# Mutating a minibinder against a Neisseria periplasmic protein

The binder covers a surface where a helix lies beside several strands and their loops, on a periplasmic protein from Neisseria sp. 3986. Alanine, leucine, isoleucine and valine side chains make part of this surface greasy, with polar and charged residues around them. The binder is a helical miniprotein of 83 residues. All structures and outcomes here come from computation, and none has been measured.

Target sequence: MKKTFTALLISAAAASPLAMAKDVNIAENTSGLPAAQVENIARAAMALGAKEPLVIQKSADGVRISGSDSAVCQVKLSQDANPKILNVSCKK

Starting design: SKSKEEIVEELAEKYKDKIRKNRKDPKKMEKYMIEIKDDLVKNGIPKEDRKYILMALIYKYVGGDEKDAEPLDEYEAMASELQ

Backbone model:
Amino acid sequence: MKKTFTALLISAAAASPLAMAKDVNIAENTSGLPAAQVENIARAAMALGAKEPLVIQKSADGVRISGSDSAVCQVKLSQDANPKILNVSCKK
Amino acid sequence: SKSKEEIVEELAEKYKDKIRKNRKDPKKMEKYMIEIKDDLVKNGIPKEDRKYILMALIYKYVGGDEKDAEPLDEYEAMASELQ
């Protein structure tokens, strides 16, 4: 019976591995930000010293990015419906 | 021999005051971003990493409050186009 519709979609959906060859390893992301912006701030945090896996959590005026190496970056966001990155500051 | 993190720290120290002083002057900022990009090329830093290092320095030293948001957008675009 050829009822097995493309269960491949399930594999692809689970991992979407074609897009992940160089993806940032983010263990948790509760920021609510668009994916492109998450990538930008995550990779900026890594450039400033944060190590994967990253944890990205909402904070009072933006998000906090925690690296596996105790690095913590604070990302300040504008307070509108389309938030913009205002500043990134990291401490180890 | 130098790690990427050490290179970024050295560039940050070298350019932080220039960036802070000239953060609202796009022509000077472009000059500094090109200089930083050229130094990263000299140190063997790959294209993808160079983009995000430039963005990180912009976010760290240009930003501060909502009045800076438009300059950051311009400099983010600039970082993406410099290769």

In the starting model, the binder's third helix sets Tyr52, Met55, Ala56 and Tyr59 against the target helix, and Tyr59 also reaches a strand. The following loop and fourth helix meet the target's strands and loops. Mutations always refer to the binder, and each variant is built from, and compared with, the best design so far.

## Ala56Ile/Glu76His

Ala56Ile/Glu76His underperforms the starting design by a wide margin in silico. Ala56, in the third helix, sits against target Ala44 and Leu48, while Glu76, in the fourth, only grazes target Ile85. The variant cannot be placed reliably on the target. Isoleucine may be too bulky here, but either mutation could be responsible.

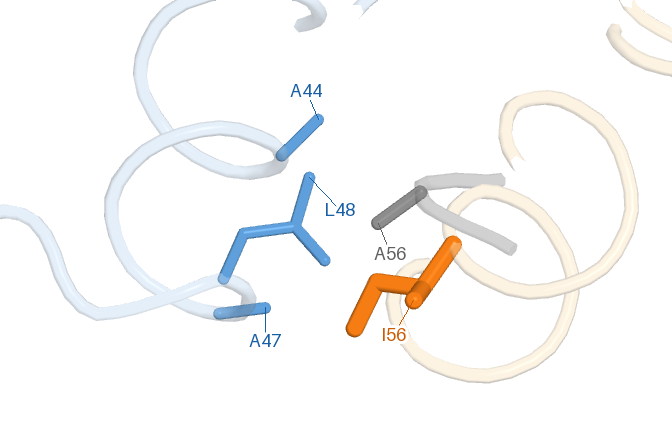
Ala56Ile near target Ala44, Ala47 and Leu48, with the old side chain gray, the new one orange and target residues blue. In every panel, a dashed line is a polar contact in that particular model; the description keeps to bonds found in a majority of the models.

## Asp65Phe

Asp65Phe underperforms in silico. The loop aspartate only brushes target Leu86, and phenylalanine finds no lasting partner. Neighboring Gly64 loses its backbone hydrogen bond to target Lys76. The ring may disturb the loop without burying any surface in return.

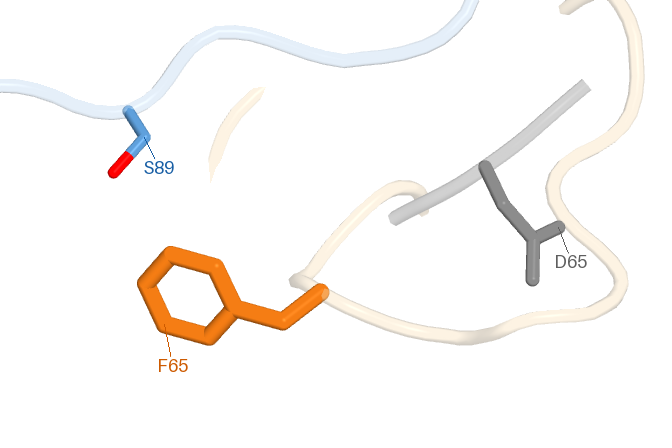
Asp65Phe near target Ser89, with the old binder laid onto the new pose.

## Tyr52Phe/Ile58Leu

With Tyr52Phe/Ile58Leu, the design underperforms in silico. Phenylalanine keeps the tyrosine's contact with target Arg43 and adds Asn40, while position 58 stays off the interface. Binder Lys60 loses its backbone hydrogen bond to target Asn87. A hydroxyl may suit this polar edge, though its role is not isolated.

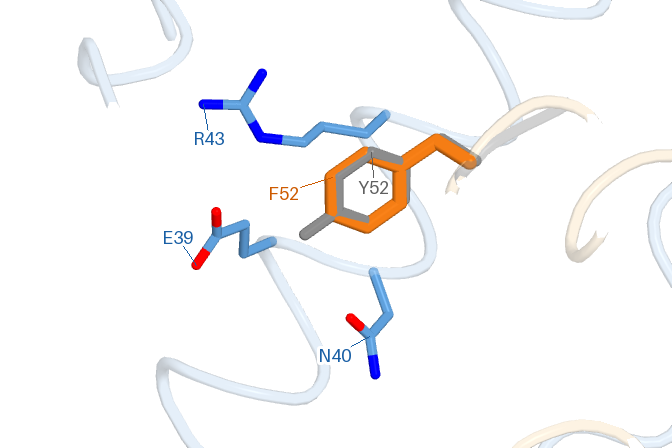
Tyr52Phe beside target Glu39, Asn40 and Arg43.

## Glu66Arg/Asp73Val

The Glu66Arg/Asp73Val variant underperforms in silico. Glu66, in the loop, lies against target Ser78 and Leu86 and hydrogen-bonds to the Gln79 backbone, whereas arginine only skims the area. Val73, in the fourth helix, still touches target Lys84 but cannot form the aspartate's salt bridge. Either loss could matter.

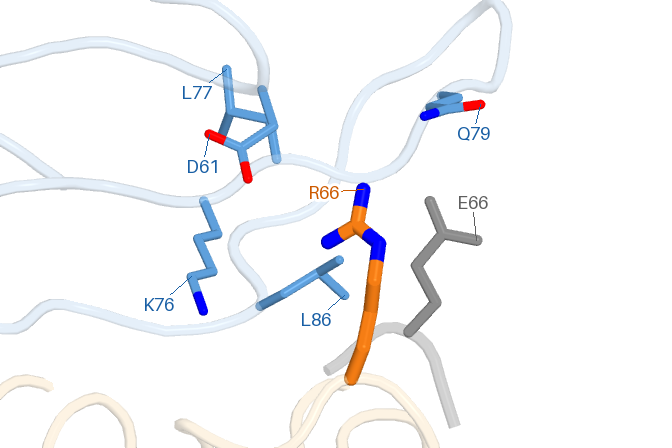
Glu66Arg near target Asp61, Lys76, Leu77, Gln79 and Leu86, with the old binder laid onto the new pose.

## Ala56Val/Asp73Glu

Ala56Val/Asp73Glu underperforms in silico. Valine still meets target Ala44 and Leu48, and glutamate keeps the salt bridge to target Lys84. Nearby contacts shift, however: Met55 leaves target Asn40 and Tyr59 leaves target Ala44. The branched valine may be nudging the helix, although the glutamate could contribute.

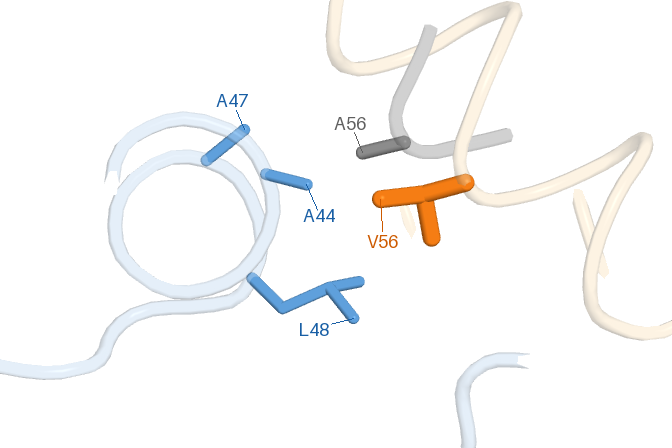
Ala56Val facing target Ala44, Ala47 and Leu48.

## Lys60Val/Glu81Gln

Lys60Val/Glu81Gln outperforms the starting design in silico and becomes the best design so far. Lys60, in the third helix, contributes a backbone hydrogen bond to target Asn87; valine instead rests against target Leu48, extending the nonpolar contact. Position 81 has no stable partner before or after. Valine is the likelier cause, but the pair is not separated, and both carry forward.

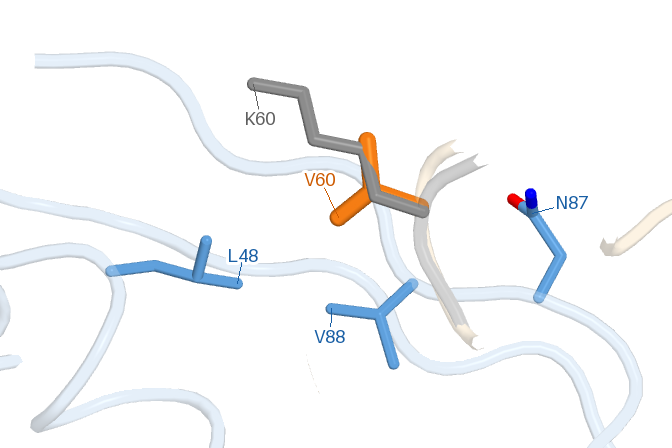
Lys60Val beside target Leu48, Asn87 and Val88.

## Val60Phe/Glu66Arg

Val60Phe/Glu66Arg underperforms heavily in silico. Phenylalanine keeps target Leu48 and reaches on to Ser89 and Cys90, but Arg66 again gives up the glutamate's hydrogen bond and just brushes target Leu86. The ring's wider reach either fails to compensate or is itself a poor fit.

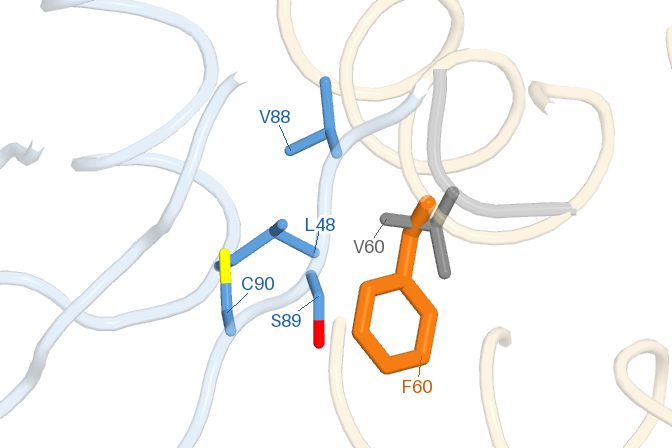
Val60Phe among target Leu48, Val88, Ser89 and Cys90.

## Glu66Leu

On its own, Glu66Leu underperforms by a large margin in silico. No dependable bound arrangement emerges. Leucine is similar in size to glutamate, but its side chain cannot hydrogen-bond to the backbone of target Gln79, suggesting that this polar link helps anchor the loop.

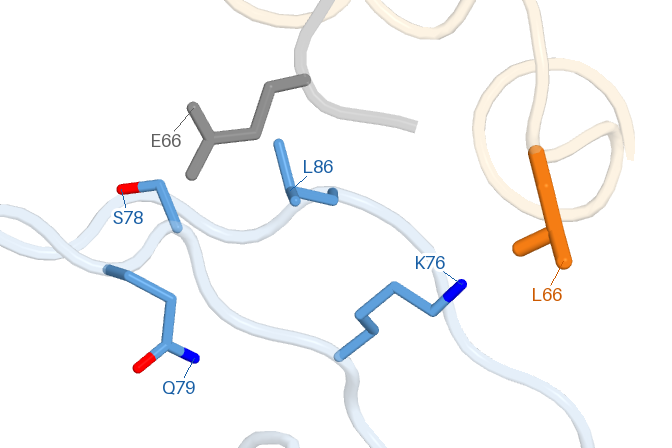
Glu66Leu near target Lys76, Ser78, Gln79 and Leu86, with the variant laid onto the earlier design's pose.

## Glu76Asp

Glu76Asp underperforms sharply in silico. The glutamate only grazes target Asn40 and Ile85, and the shorter aspartate makes no stable contact. Such light contacts hardly explain the drop. Aspartate's weaker preference for helices might unsettle the fourth helix.

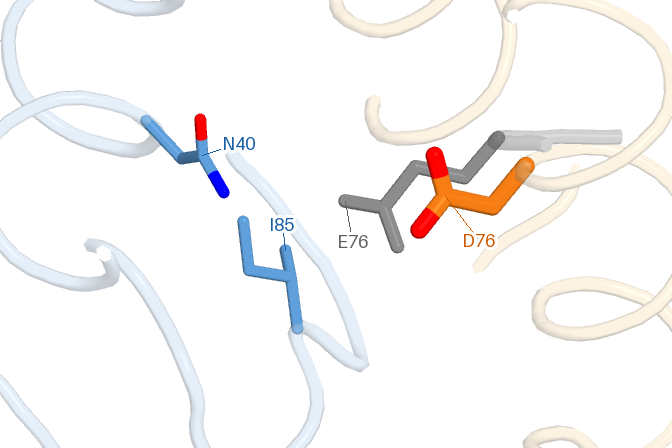
Glu76Asp near target Asn40 and Ile85.

## Ile19Leu

In silico, Ile19Leu outperforms the best design so far and is kept. Neither side chain at this first-helix position has a lasting target contact, though Gly64 gains a backbone hydrogen bond to target Asn87. The effect is presumably indirect, perhaps through better packing within the binder.

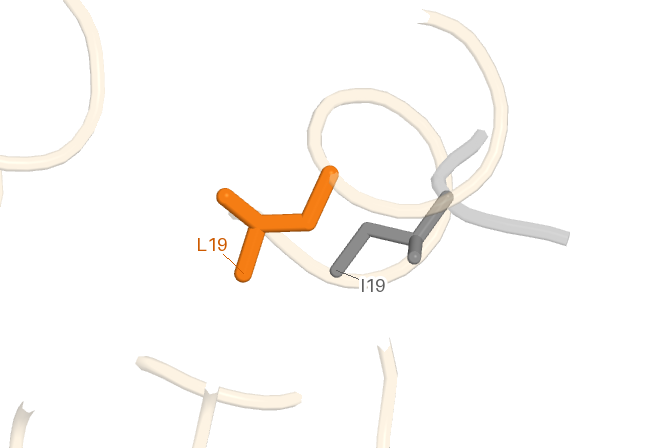
Ile19Leu, with no target residue close enough to be drawn.

## Ala56Val

Ala56Val alone underperforms severely in silico. Valine retains target Ala44 and Leu48, but its neighbors let go: Tyr59 of target Ala44, Val60 of target Leu48, and Tyr52 of a hydrogen bond it now makes to target Glu39. As with the earlier mutations here, extra bulk appears to prevent the helices from sitting close.

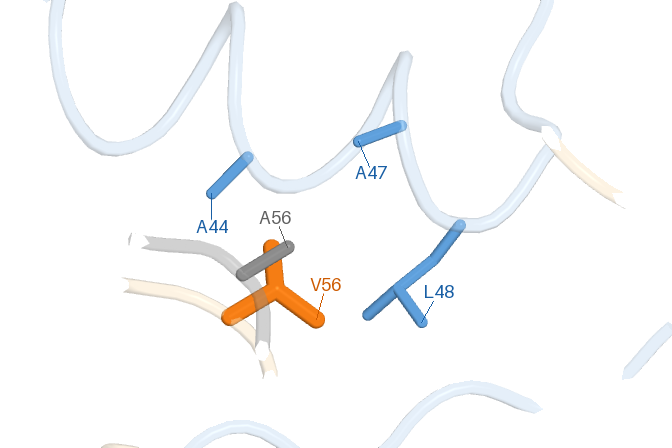
Ala56Val against target Ala44, Ala47 and Leu48.

## Glu76Ile

Glu76Ile performs on a par with the best design so far in silico and is not adopted. A faint contact with target Ile85 gives way to one with Asn40. Ile53 gains target Ala47 and Ala69 gains target Lys84, while Val60 loses target Leu48. Negative charge seems dispensable at position 76.

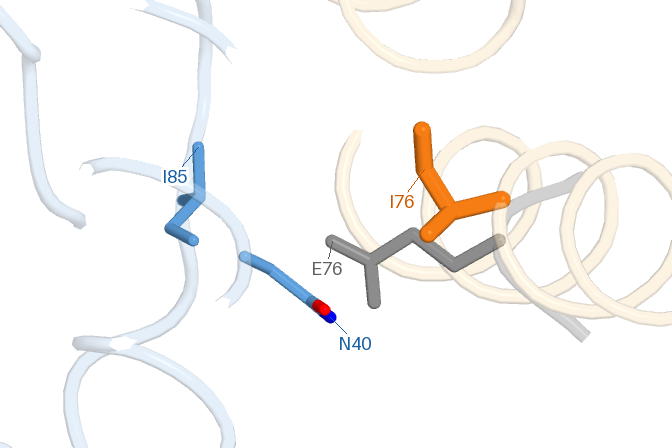
Glu76Ile near target Asn40 and Ile85.

## Glu76Gln

The Glu76Gln variant underperforms in silico. Like isoleucine, glutamine trades a glancing contact with target Ile85 for one with Asn40, and here Tyr52 loses its hydrogen bond to target Glu39. Neither charge nor size alone accounts for the results at this position.

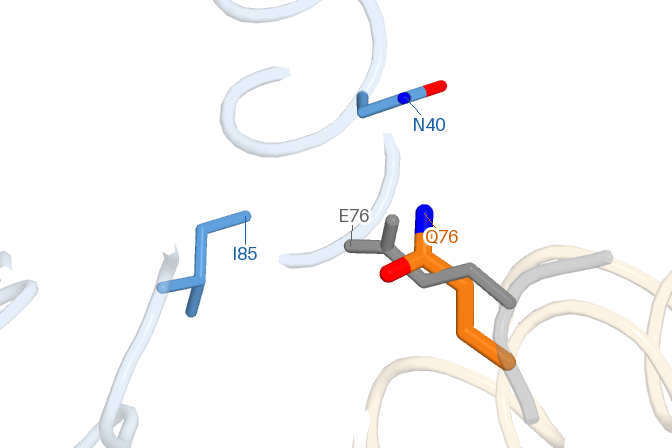
Glu76Gln beside target Asn40 and Ile85.

## Ile53Leu

Ile53Leu leaves performance in silico about level, so isoleucine stays. Leucine settles against target Ala47, which isoleucine only skims from the third helix. Other peripheral contacts appear, but Met55 loses target Asn40, and the gains and loss may cancel.

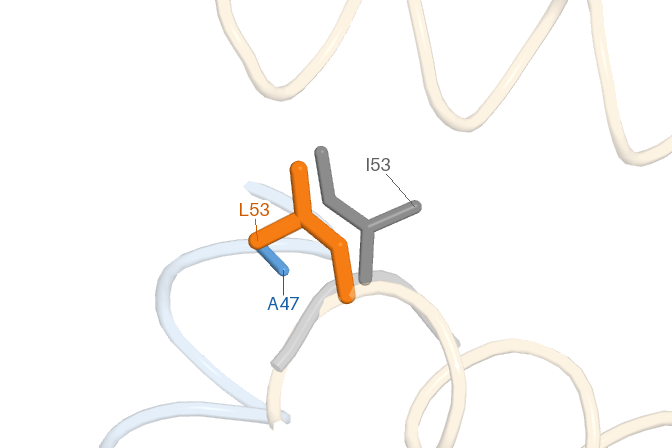
Ile53Leu next to target Ala47.

## Asp73Pro

Asp73Pro roughly matches the best design so far in silico and is not retained. Proline abandons the salt bridge to target Lys84, and the backbone hydrogen bond to target Asn87 passes from Gly64 to Tyr59. The salt bridge looks optional, which casts more suspicion on Arg66 in Glu66Arg/Asp73Val.

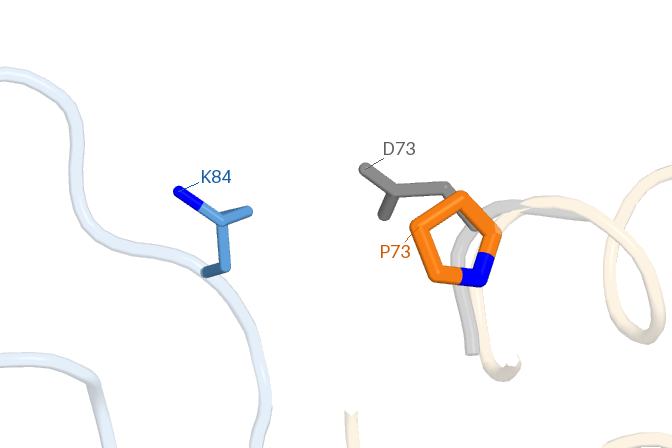
Asp73Pro near target Lys84.

## Met55Thr/Glu66Met

Together, Met55Thr/Glu66Met underperform greatly in silico. The short threonine no longer reaches target Asn40. Met66 touches target Ser78 but lacks the hydrogen bond to the Gln79 backbone. This agrees with the other replacements of Glu66, although Thr55 may share the blame.

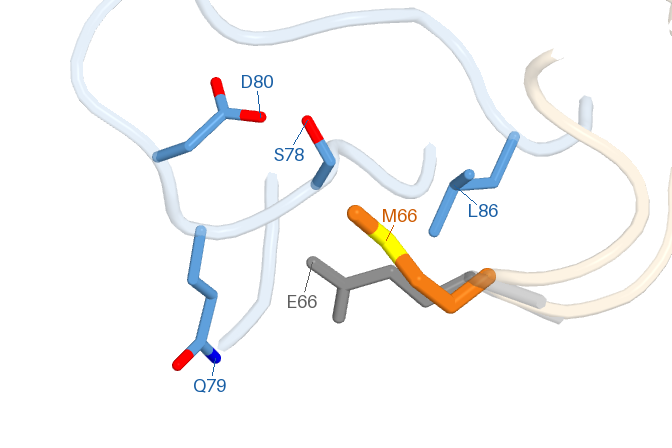
Glu66Met among target Ser78, Gln79, Asp80 and Leu86.

## Met29Ile

Met29Ile outperforms the best design so far in silico and replaces it. This second-helix position has no stable target contact with either side chain, and Tyr52 loses its hydrogen bond to target Glu39. The contacts do not explain the gain; isoleucine may steady the binder's own fold.

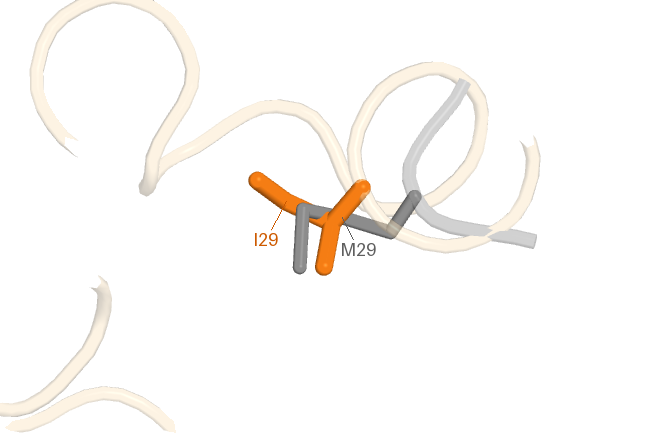
Met29Ile, with no target residue near enough to be shown.

## Glu5Ser/Tyr59Met

Glu5Ser/Tyr59Met underperforms in silico. Serine drops the first helix's salt bridge, by now made with target Lys92. Methionine preserves the tyrosine's contacts with target Ile85 and Val88, including the backbone hydrogen bond to Val88, but loses Ala44. The ring may span helix and strand better, though the lost charge could also matter.

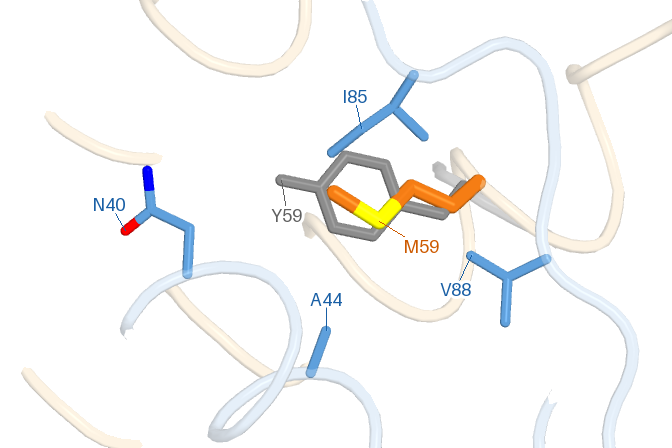
Tyr59Met among target Asn40, Ala44, Ile85 and Val88.

## Ile19Leu/Met29Ile/Lys60Val/Glu81Gln

The best design overall carries these four mutations. It far outperforms the starting design in silico, and its interface is predicted with confidence.

Final design: SKSKEEIVEELAEKYKDKLRKNRKDPKKIEKYMIEIKDDLVKNGIPKEDRKYILMALIYVYVGGDEKDAEPLDEYEAMASQLQ

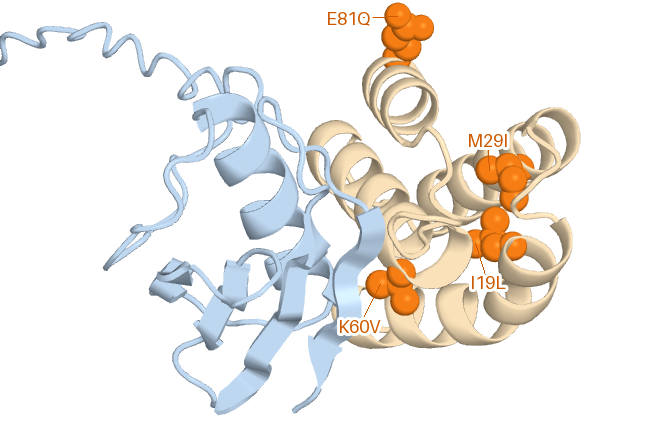
The whole final complex, with the target pale blue, the binder pale orange and side chains that differ from the start as orange spheres.

## What the target wants from a binder

The predictions favor a helix lying close against the nonpolar patch of target Ala44, Leu48, Ile85 and Val88. Binder position 56 should stay as small as alanine. A compact hydrophobic residue at 60 covers target Leu48 and Val88, and tyrosine at 59 bridges helix and strand. Tyr52 and Met55 cover target Arg43 and Asn40. The preferences at 52, 55, 59 and 60 are less certain because they come from paired mutations.

In the loop, the models favor glutamate at 66, hydrogen-bonded to the target Gln79 backbone, with Gly64 making backbone hydrogen bonds to target Leu86 and Asn87. The salt bridge from Asp73 to target Lys84 appears expendable, and the value of the one from Glu5 is unresolved. Away from the interface, Leu19 and Ile29 are preferred.

The predictions argue against branched side chains at 56, phenylalanine at 65, arginine or hydrophobic residues at 66, and aspartate or glutamine at 76.